The target is the type II secretion system protein GspE N-terminal domain-containing protein from Actinomycetota.

Target sequence: MRPARLDHQFFDNEPRSQLGALLLRKGLLTNEELDQALEEREQGELLGEALVRLRICFEADIARVLGEQAQVDFADIDVTSVDRRAVQLLRKRDAVRMHAIPVRLHPDDTVSVAVADPTDETLLPQLKLALGGREVRLLVTTPSALRAAWSTAYN

Starting binder, a minibinder of 90 residues: MENLSLEERRRRRARMSEDDLFRELQEYGSEPMQEAFRRLQRQFDQMDREIVEQGGSGEARRLLKERFYEELDRMLDLAIEQRERRERRQ

Predicted structure:
């Protein structure tokens, strides 16, 4: 018996499998809907993306559950509350590439950064490097909220 | 042939995510319309959370999602129509 089959499933679908289970437990998804999303998923599409595209879940459902997985808070970004000093620390091109936006610069020089996928373990090192080695506090938000914030904050 | 009918546009949008729909709205719509889209998302998110908190998932959530996307379709149709009117005046 090989637990490697389980490891393969984790590598390809681990965040998506945890996401599916969390959504089922919260009553945000039925088993039939999960089966539909897995079956109709496009090549390269993450489960959360498929659930939103198929209109089974709202963007916010996915973002909140991803936040629970990563133990980070949900940020409902209001464009008037984004700290422009924080935004200026990261070029628009890097923000878009990383699906992120700095939203607050704290007095201790820590930067709060809202991201679309806080479960991506490669993200925090990339953000720290791009922000001059500052400490980073992650928040989660939705893809459309990020797009609105980029449009407004970066002019 | 290049201009899609209302029904054809809505059929095409039925395959799009919320972010894809917002991206389309950014292309055609004004900043006030973009703000309205974001407010609508927050309203429906709050209503959905209330349904889940009261244990009323399933049918109520489906109806809510249908209404949400009907409102988004209406906003996008309006944004496209307003863009087309501006272009005709040019």
């Amino acid at each position: 018996m090989r637990p490697a089959r389980l490891d393969h499933q984790f590598f390809d679908n681990e965040p998506r499998s945890q996401l599916g289970a969390l959504l089922l437990r919260k009553g945000l998804l039925t088993n039939e809907e999960l089966d539909q999303a897995l079956e109709e998923r496009e090549q390269g599409e993450l489960l959360g993306e498929a659930l939103v595209r198929l209109r089974i879940c709202f963007e916010a459902d996915i973002a909140r559950v991803l936040g629970e997985q990563a133990q980070v808070d949900f940020a409902d970004i209001d464009v008037t509350s984004v700290d422009r000093r924080a935004v200026q620390l990261l070029r628009k091109r890097d923000a878009v590439r990383m699906h992120a936006i700095p939203v607050r610069l704290h007095p201790d020089d820590t930067v709060s950064v809202a991201v679309a996928d806080p479960t991506d373990e490669t993200l925090l090192p990339q953000l720290k490097l791009a922000l001059g080695g500052r400490e980073v506090r992650l928040l989660v938000t939705t893809p459309s909220a990020l797009r609105a914030a980029w449009s407004t904050a970066y002019n | 042939m290049e201009n899609l009918s209302l029904e054809e546009r809505r059929r095409r949008r039925a395959r799009m995510s919320e972010d894809d729909l917002f991206r389309e709205l950014q292309e055609y719509g004004s900043e006030p319309m973009q703000e309205a889209f974001r407010r609508l998302q927050r309203q429906f998110d709050q209503m959905d959370r209330e349904i889940v908190e009261q244990g009323g998932s399933g049918e109520a959530r489906r109806l809510l999602k249908e209404r949400f996307y009907e409102e988004l379709d209406r906003m996008l149709d309006l944004a496209i129509e307003q863009r087309e009117r501006r272009e005709r005046r040019q």

Every structure and every binding effect described here is computed, not measured.

The first design carries p.Arg38Lys + p.Arg62Tyr. In the starting binder, which is the first incumbent, Arg38 on the third helix forms a salt bridge with target Asp76, hydrogen-bonds to Ser144 and packs against Ala145 and Ala148. Arg62, on the fourth helix, only grazes target Glu33. The pair is predicted to weaken binding greatly, and the incumbent stays. The model finds no reliable placement for this binder, so there are no new contacts to read. Lysine keeps the positive charge but is a smaller group than arginine, which may cost some of Arg38's several contacts; the tyrosine could equally be at fault.

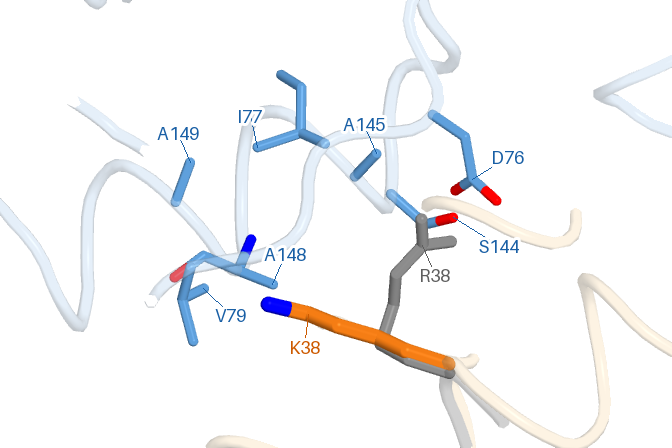
Close-up of p.Arg38Lys laid onto the earlier pose, with the old side chain in gray, the new one in orange and target residues, including Asp76, Ser144, Ala145 and Ala148, in blue. In every panel, a dashed line is a polar contact in that particular model; some don't hold up in repeat predictions, and the text doesn't count them.

The next design combines p.Arg49Glu + p.Phe68Trp. Binder Arg49, on the third helix, packs on target Arg64 despite their matching charges, while Phe68, on the fourth, packs on target Phe58. The modelled interface deteriorates severely, and the starting binder remains the incumbent. Again no trustworthy pose emerges. Glutamate opposite Arg64 looks attractive on charge alone, so the known contacts don't explain the loss, and the two changes can't be separated.

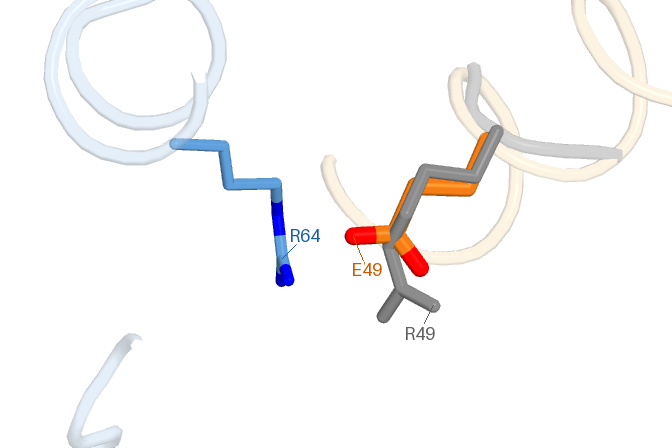
Close-up of p.Arg49Glu laid onto the earlier pose, with target Arg64.

Now a single change, p.Glu18Ala, on the second helix. The glutamate side chain hydrogen-bonds to the backbone of target Glu59 and packs on Val52 and Glu59, although it shares a negative charge with Glu59. The change is computed to be highly unfavorable, so the incumbent is kept. The binder can't be placed with confidence. Alanine is small and nonpolar and can't replace the side-chain hydrogen bond, which probably contributes to the loss.

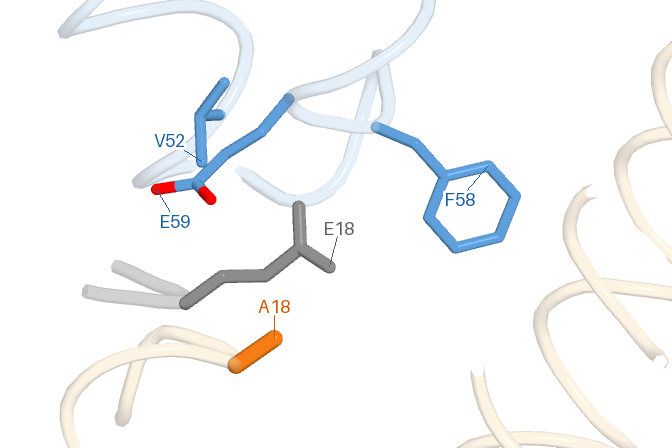
Close-up of p.Glu18Ala, with target Val52, Phe58 and Glu59.

The following design is p.Arg42Glu, on the third helix, where the arginine packs on target Asp76. It is predicted to be very harmful, and the incumbent holds. The model offers no dependable arrangement. The likely reason is charge: glutamate would put a second negative group beside Asp76, where arginine had supplied a positive one.

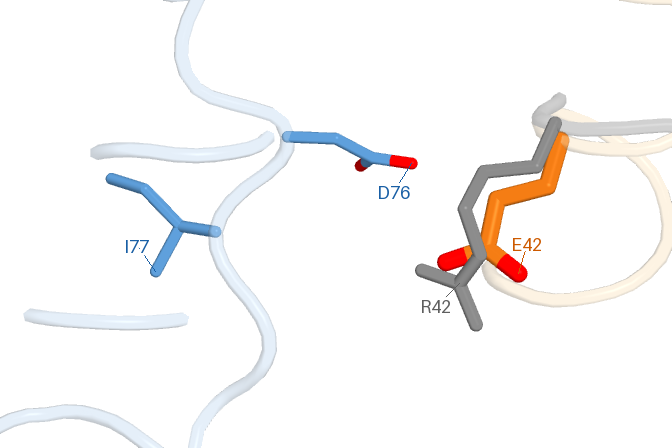
Close-up of p.Arg42Glu laid onto the earlier pose, with target Asp76 and Ile77.

Position 18 returns with p.Glu18Asp. As before, the incumbent's Glu18 packs on target Val52 and Glu59 and hydrogen-bonds to the Glu59 backbone. Binding is predicted to weaken greatly, and the change is not carried forward. This time the contacts can be read: Asp18 still packs on Glu59, with the like charges still close, but the hydrogen bond and the Val52 contact are gone. Nearby, binder Asp19 loses its backbone hydrogen bond to Glu59, and Phe22 loses its packing on Ser144. Aspartate keeps the charge but is shorter, so reach appears to matter here as well as charge.

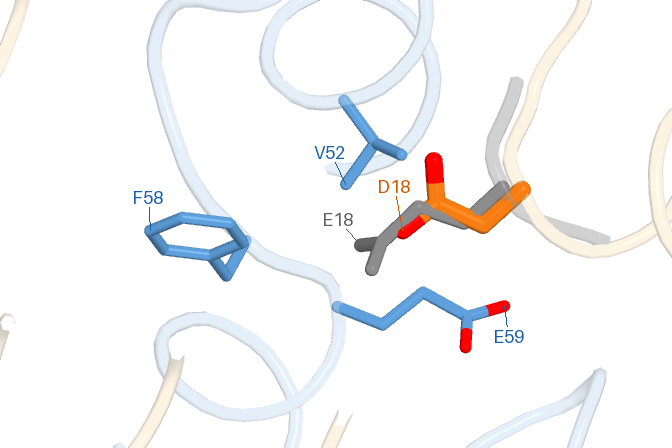
Close-up of p.Glu18Asp, with target Val52, Phe58 and Glu59.

On the fourth helix, the next design makes p.Lys65Arg. The lysine hydrogen-bonds to the backbone of target Ile56 and packs on Ile56 and Phe58. The modelled interface improves, and this design becomes the incumbent. Arg65 keeps all of those contacts, adds a hydrogen bond to the backbone of Arg55 and forms a salt bridge with target Glu33. Elsewhere, binder Arg38 now packs on Ser144 and Phe44 on Phe58, while Phe22 gives up Ser144. Arginine's larger charged group probably helps it serve several partners at once.

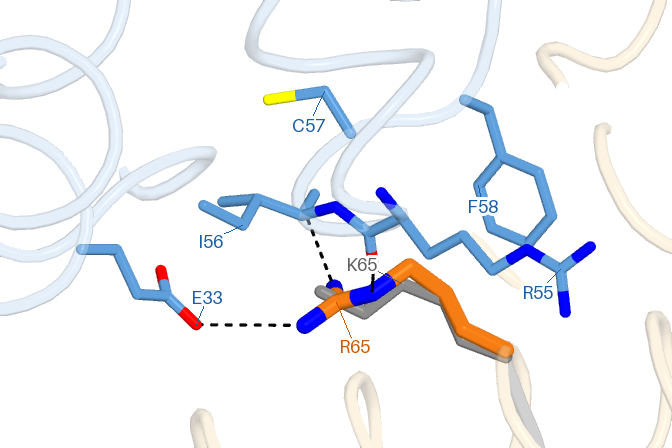
Close-up of p.Lys65Arg, with target Glu33, Arg55, Ile56, Cys57 and Phe58.

With Arg65 in place, p.Asp48Glu + p.Arg49Leu are tried side by side on the third helix. Asp48 packs on target Phe58 but lies near the like-charged Asp61; Arg49 packs on Arg64, also of like charge. The pair is computed to be strongly unfavorable, and the Arg65 design stays the incumbent. No convincing pose results. Leucine would remove the like charge facing Arg64, yet the design still fails, so the contacts leave the loss unexplained.

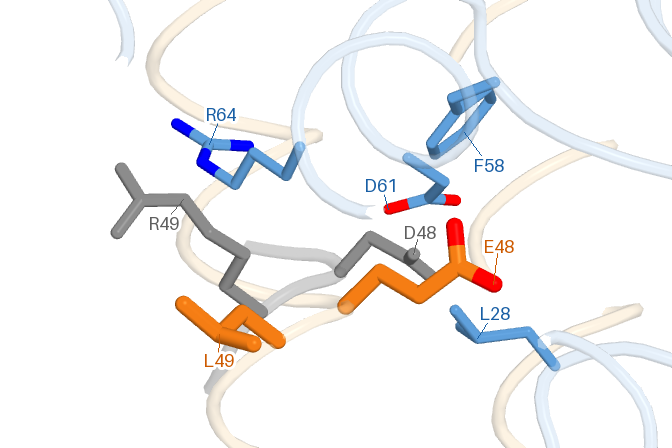
Close-up of p.Asp48Glu + p.Arg49Leu, with target Leu28, Phe58, Asp61 and Arg64.

Another pair follows: p.Phe44Arg + p.Arg61Glu. Phe44, on the third helix, packs on target Phe58. Arg61, on the fourth, hydrogen-bonds to the backbone of Leu28, packs on that residue and forms a salt bridge with Asp61. The design is predicted to be very harmful and is set aside. The whole binder shifts. Arg44 still packs on Phe58 and Glu61 on Leu28, but Glu61 now sits near Asp61 with a matching charge, and binder Glu18 loses its contacts with target Glu59. Binder Asp48 gains a salt bridge with Arg64. Swapping attraction for repulsion at Asp61 is a plausible cause, though the Phe44 change can't be excluded.

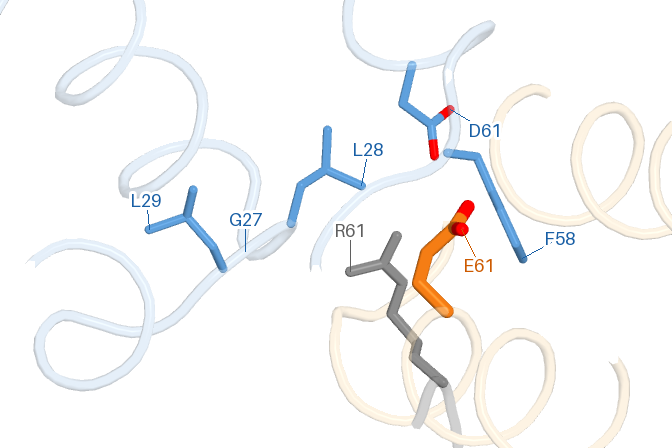
Close-up of p.Arg61Glu, with target Gly27, Leu28, Leu29, Phe58 and Asp61.

The next design reverses two charges, p.Arg15Glu + p.Arg23Glu. Arg15, on the first helix, lies near target Arg53, and Arg23, on the second, packs on Arg147; both are like-charged pairs. The modelled interface deteriorates severely, leaving the incumbent unchanged. The binder has no reliable placement. Simple charge reasoning would have expected relief from repulsion, so the contacts don't account for this result.

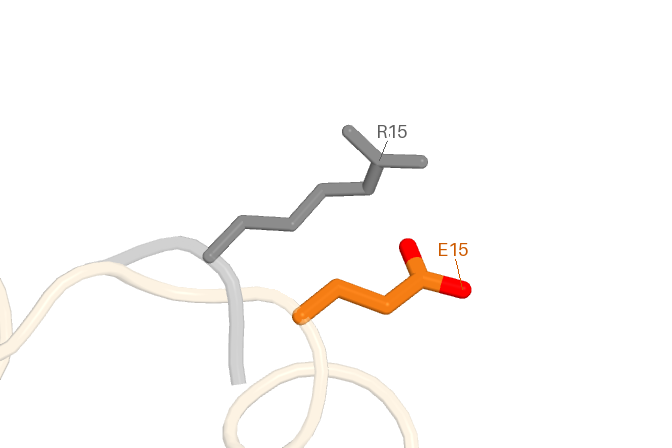
Close-up of p.Arg15Glu laid onto the earlier pose, with no target residue close enough to be drawn.

Two positions seen before are now changed together: p.Glu18Asn + p.Arg61Ser. Glu18 holds the backbone of target Glu59 with a hydrogen bond; Arg61 hydrogen-bonds to the Leu28 backbone and pairs with Asp61. Binding is predicted to weaken greatly, and the Arg65 design continues as the incumbent. No dependable pose is available. Both replacements are polar but smaller and uncharged, so lost reach and a lost salt bridge are likely contributors, in unknown proportion.

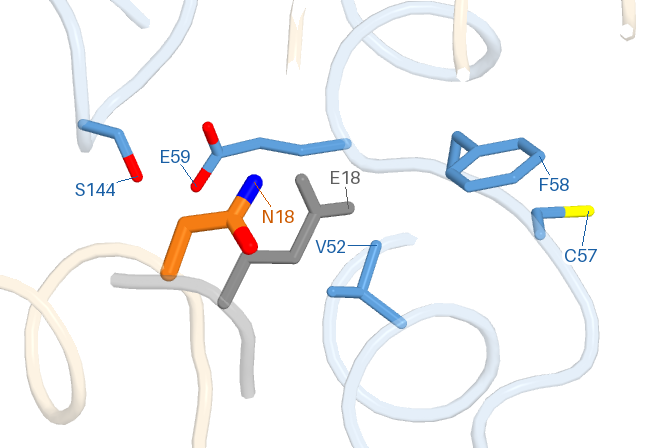
Close-up of p.Glu18Asn laid onto the earlier pose, with target Val52, Cys57, Phe58, Glu59 and Ser144.

Then comes p.Asp48Gly + p.Arg65Gln. Asp48 packs on target Phe58 near the like-charged Asp61. Arg65 has its salt bridge with Glu33, hydrogen bonds to the backbones of Arg55 and Ile56, and packing on Ile56 and Phe58. The pair is predicted to be helpful, and it replaces the incumbent. Gly48 makes only slight contact with Phe58, while Gln65 packs on Arg55 and Phe58. Binder Arg61 takes over the salt bridge with Glu33, giving up the one with Asp61. Removing a negative charge near Asp61 may help, but neither change can be credited alone.

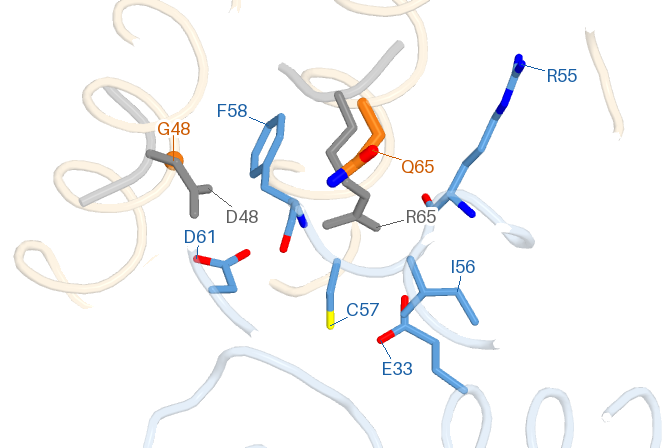
Close-up of p.Arg65Gln + p.Asp48Gly, with target Glu33, Arg55, Ile56, Cys57, Phe58 and Asp61.

On this new background, a design tests p.Glu18Gln + p.Phe22Tyr, both on the second helix. Glu18 makes its familiar hydrogen bond to the Glu59 backbone, and Phe22 packs on target Arg147 and Ala148. The pair is computed to be unfavorable, though not drastically so, and the incumbent stays. Tyr22 keeps its packing. Gln18 packs on Val52 and Glu59 but loses the hydrogen bond, a probable cost that new salt bridges from binder Arg38 and Arg42 to Asp76 evidently don't repay.

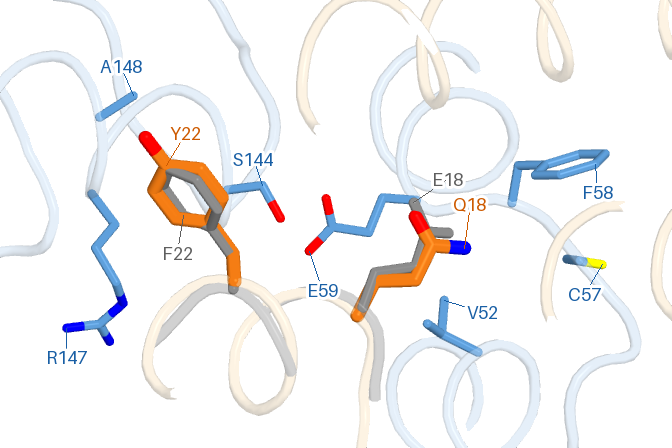
Close-up of p.Glu18Gln + p.Phe22Tyr, with target Val52, Cys57, Phe58, Glu59, Ser144, Arg147 and Ala148.

Next door, p.Asp19Leu is tried alone. Asp19 packs on target Pro143 and Arg147 and forms a salt bridge with Arg147. The change is predicted to be harmless, with no real difference either way, and it is not carried forward. Leu19 keeps the packing but, being uncharged, not the salt bridge. Binder Ala14 and Met16 gain backbone hydrogen bonds to Arg55, and Ser17 packs on Val52, while Gln26 loses its packing on Arg147. These gains may offset the losses.

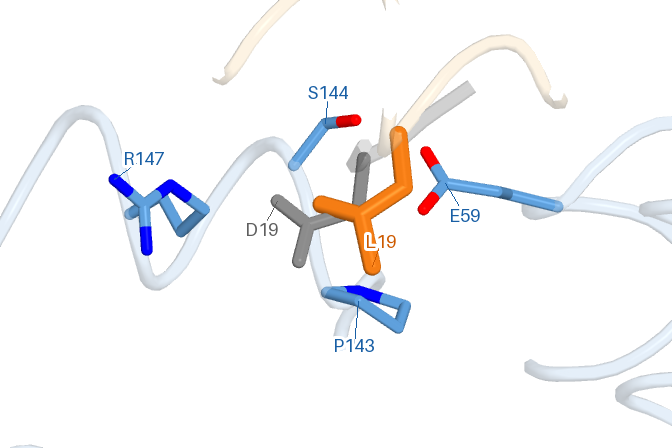
Close-up of p.Asp19Leu, with target Glu59, Pro143, Ser144 and Arg147.

The next design changes a residue at the edge of the interface, p.Gly58Glu, on the fourth helix. Gly58 has only a slight contact with target Thr30. The modelled interface deteriorates severely, and the incumbent remains. No trustworthy pose is found. So light a contact can't explain so large a loss; a bulky, charged side chain may simply not be tolerated where glycine had none.

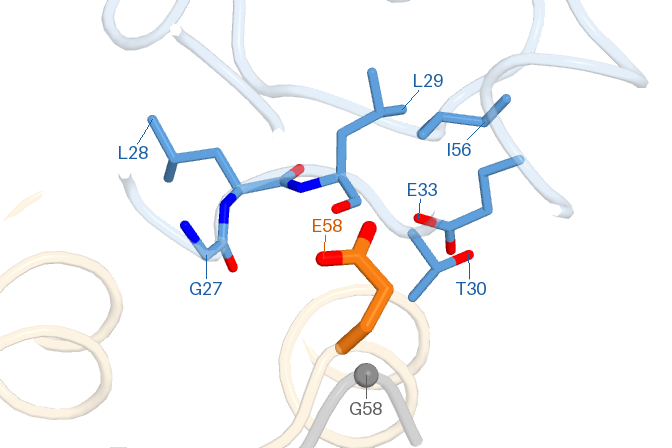
Close-up of p.Gly58Glu laid onto the earlier pose, with target Gly27, Leu28, Leu29, Thr30, Glu33 and Ile56.

A further pair is p.Leu21Met + p.Gln41Leu. Leu21, on the second helix, lightly touches target Arg55, whereas Gln41, on the third, hydrogen-bonds to Glu59 and Ser144. The design is predicted to be very harmful and is dropped. Met21 behaves much as leucine did, but Leu41 keeps only a faint contact with Ser144. Binder Phe44 also loses Phe58, and Arg61 trades its Glu33 salt bridge for one with Asp61. Leucine can't form side-chain hydrogen bonds, which probably matters, although the changes were made together.

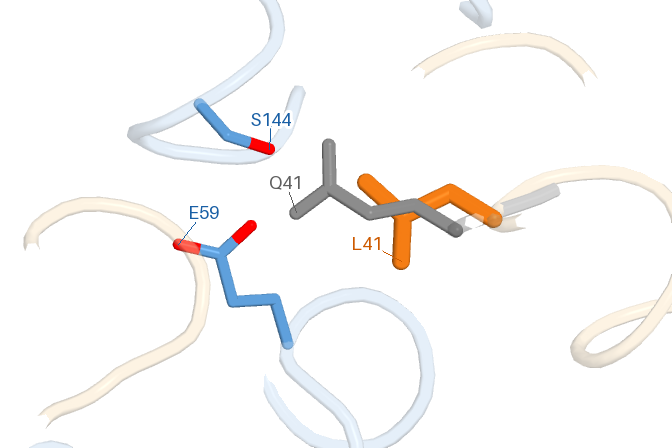
Close-up of p.Gln41Leu, with target Glu59 and Ser144.

Position 15 now appears by itself, as p.Arg15Glu. In the incumbent, Arg15 is at the margin, just within reach of target Arg53. The change makes no appreciable difference to predicted binding, and the incumbent is retained. Glu15 is equally marginal, so its charge probably has little influence. This casts more suspicion on Arg23Glu in the earlier double change, though the background has since altered.

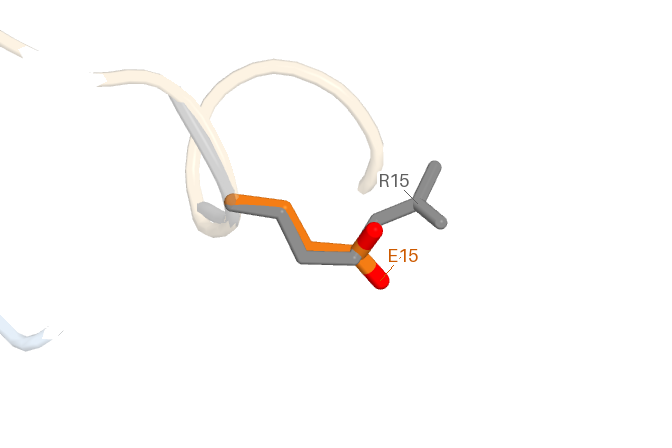
Close-up of p.Arg15Glu, with no target residue close enough to be drawn.

The last design is p.Gln26Val, on the second helix, where the glutamine packs on target Arg147. It is computed to be neither favorable nor unfavorable, and the incumbent stands. Val26 swaps that packing for a light touch on Ser151, while binder Arg42 gains a salt bridge with Asp76, which may compensate.

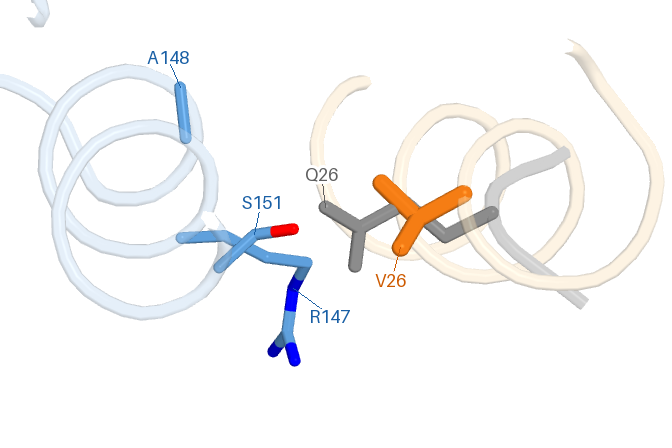
Close-up of p.Gln26Val, with target Arg147, Ala148 and Ser151.

The overall best is therefore the design that brought in Gly48 and Gln65. Relative to the starting binder it carries p.Asp48Gly + p.Lys65Gln, and it is predicted to bind far better.

Final binder: MENLSLEERRRRRARMSEDDLFRELQEYGSEPMQEAFRRLQRQFDQMGREIVEQGGSGEARRLLQERFYEELDRMLDLAIEQRERRERRQ

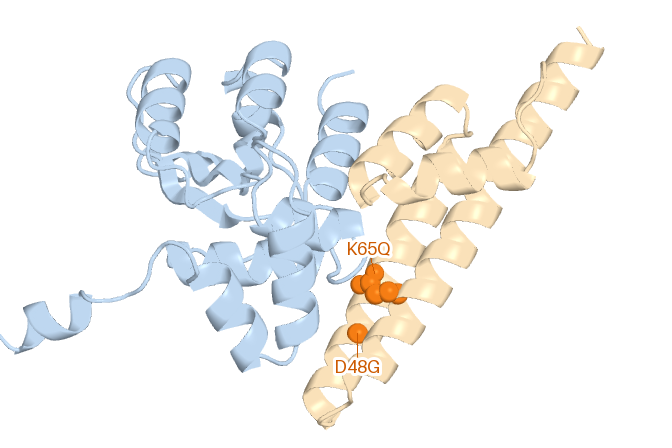
The whole final complex, with the target in pale blue, the binder in pale orange and the side chains that differ from the start as orange spheres.

What does this target want from a binder? Most clearly, the predictions favor a glutamate at position 18, long enough to hydrogen-bond to the backbone of target Glu59. Alanine and aspartate each fail there alone; asparagine and glutamine also lose, though in company with other changes. They favor a positive side chain at 42, facing the acidic patch of Asp76 and Asp78, where glutamate is a poor choice. Arg38 serves the same patch, but its replacement by lysine was tested only in a pair.

Around target Phe58, the final model gathers Phe44, Leu64, Gln65 and Phe68, so nonpolar packing suits this region. Position 65 is adaptable: arginine improves on lysine, and glutamine works alongside Gly48. Arg61 appears best left positive, within reach of Glu33 or Asp61, and Gln41 best left able to hydrogen-bond, though both lessons rest on paired changes. Arg49 and Arg23 also lost whenever they were replaced, always with a partner and without a clear reason. Asp45, which forms a salt bridge with Arg64, was never tested.

Positions 15, 19 and 26 tolerate the single changes tried, so they offer freedom rather than gain. Above all, the predictions favor avoiding a shortened Glu18, negative charge beside Asp76, and a large charged side chain in place of Gly58. They also warn that matching opposite charges on paper, as at position 49, is no guarantee of a better design.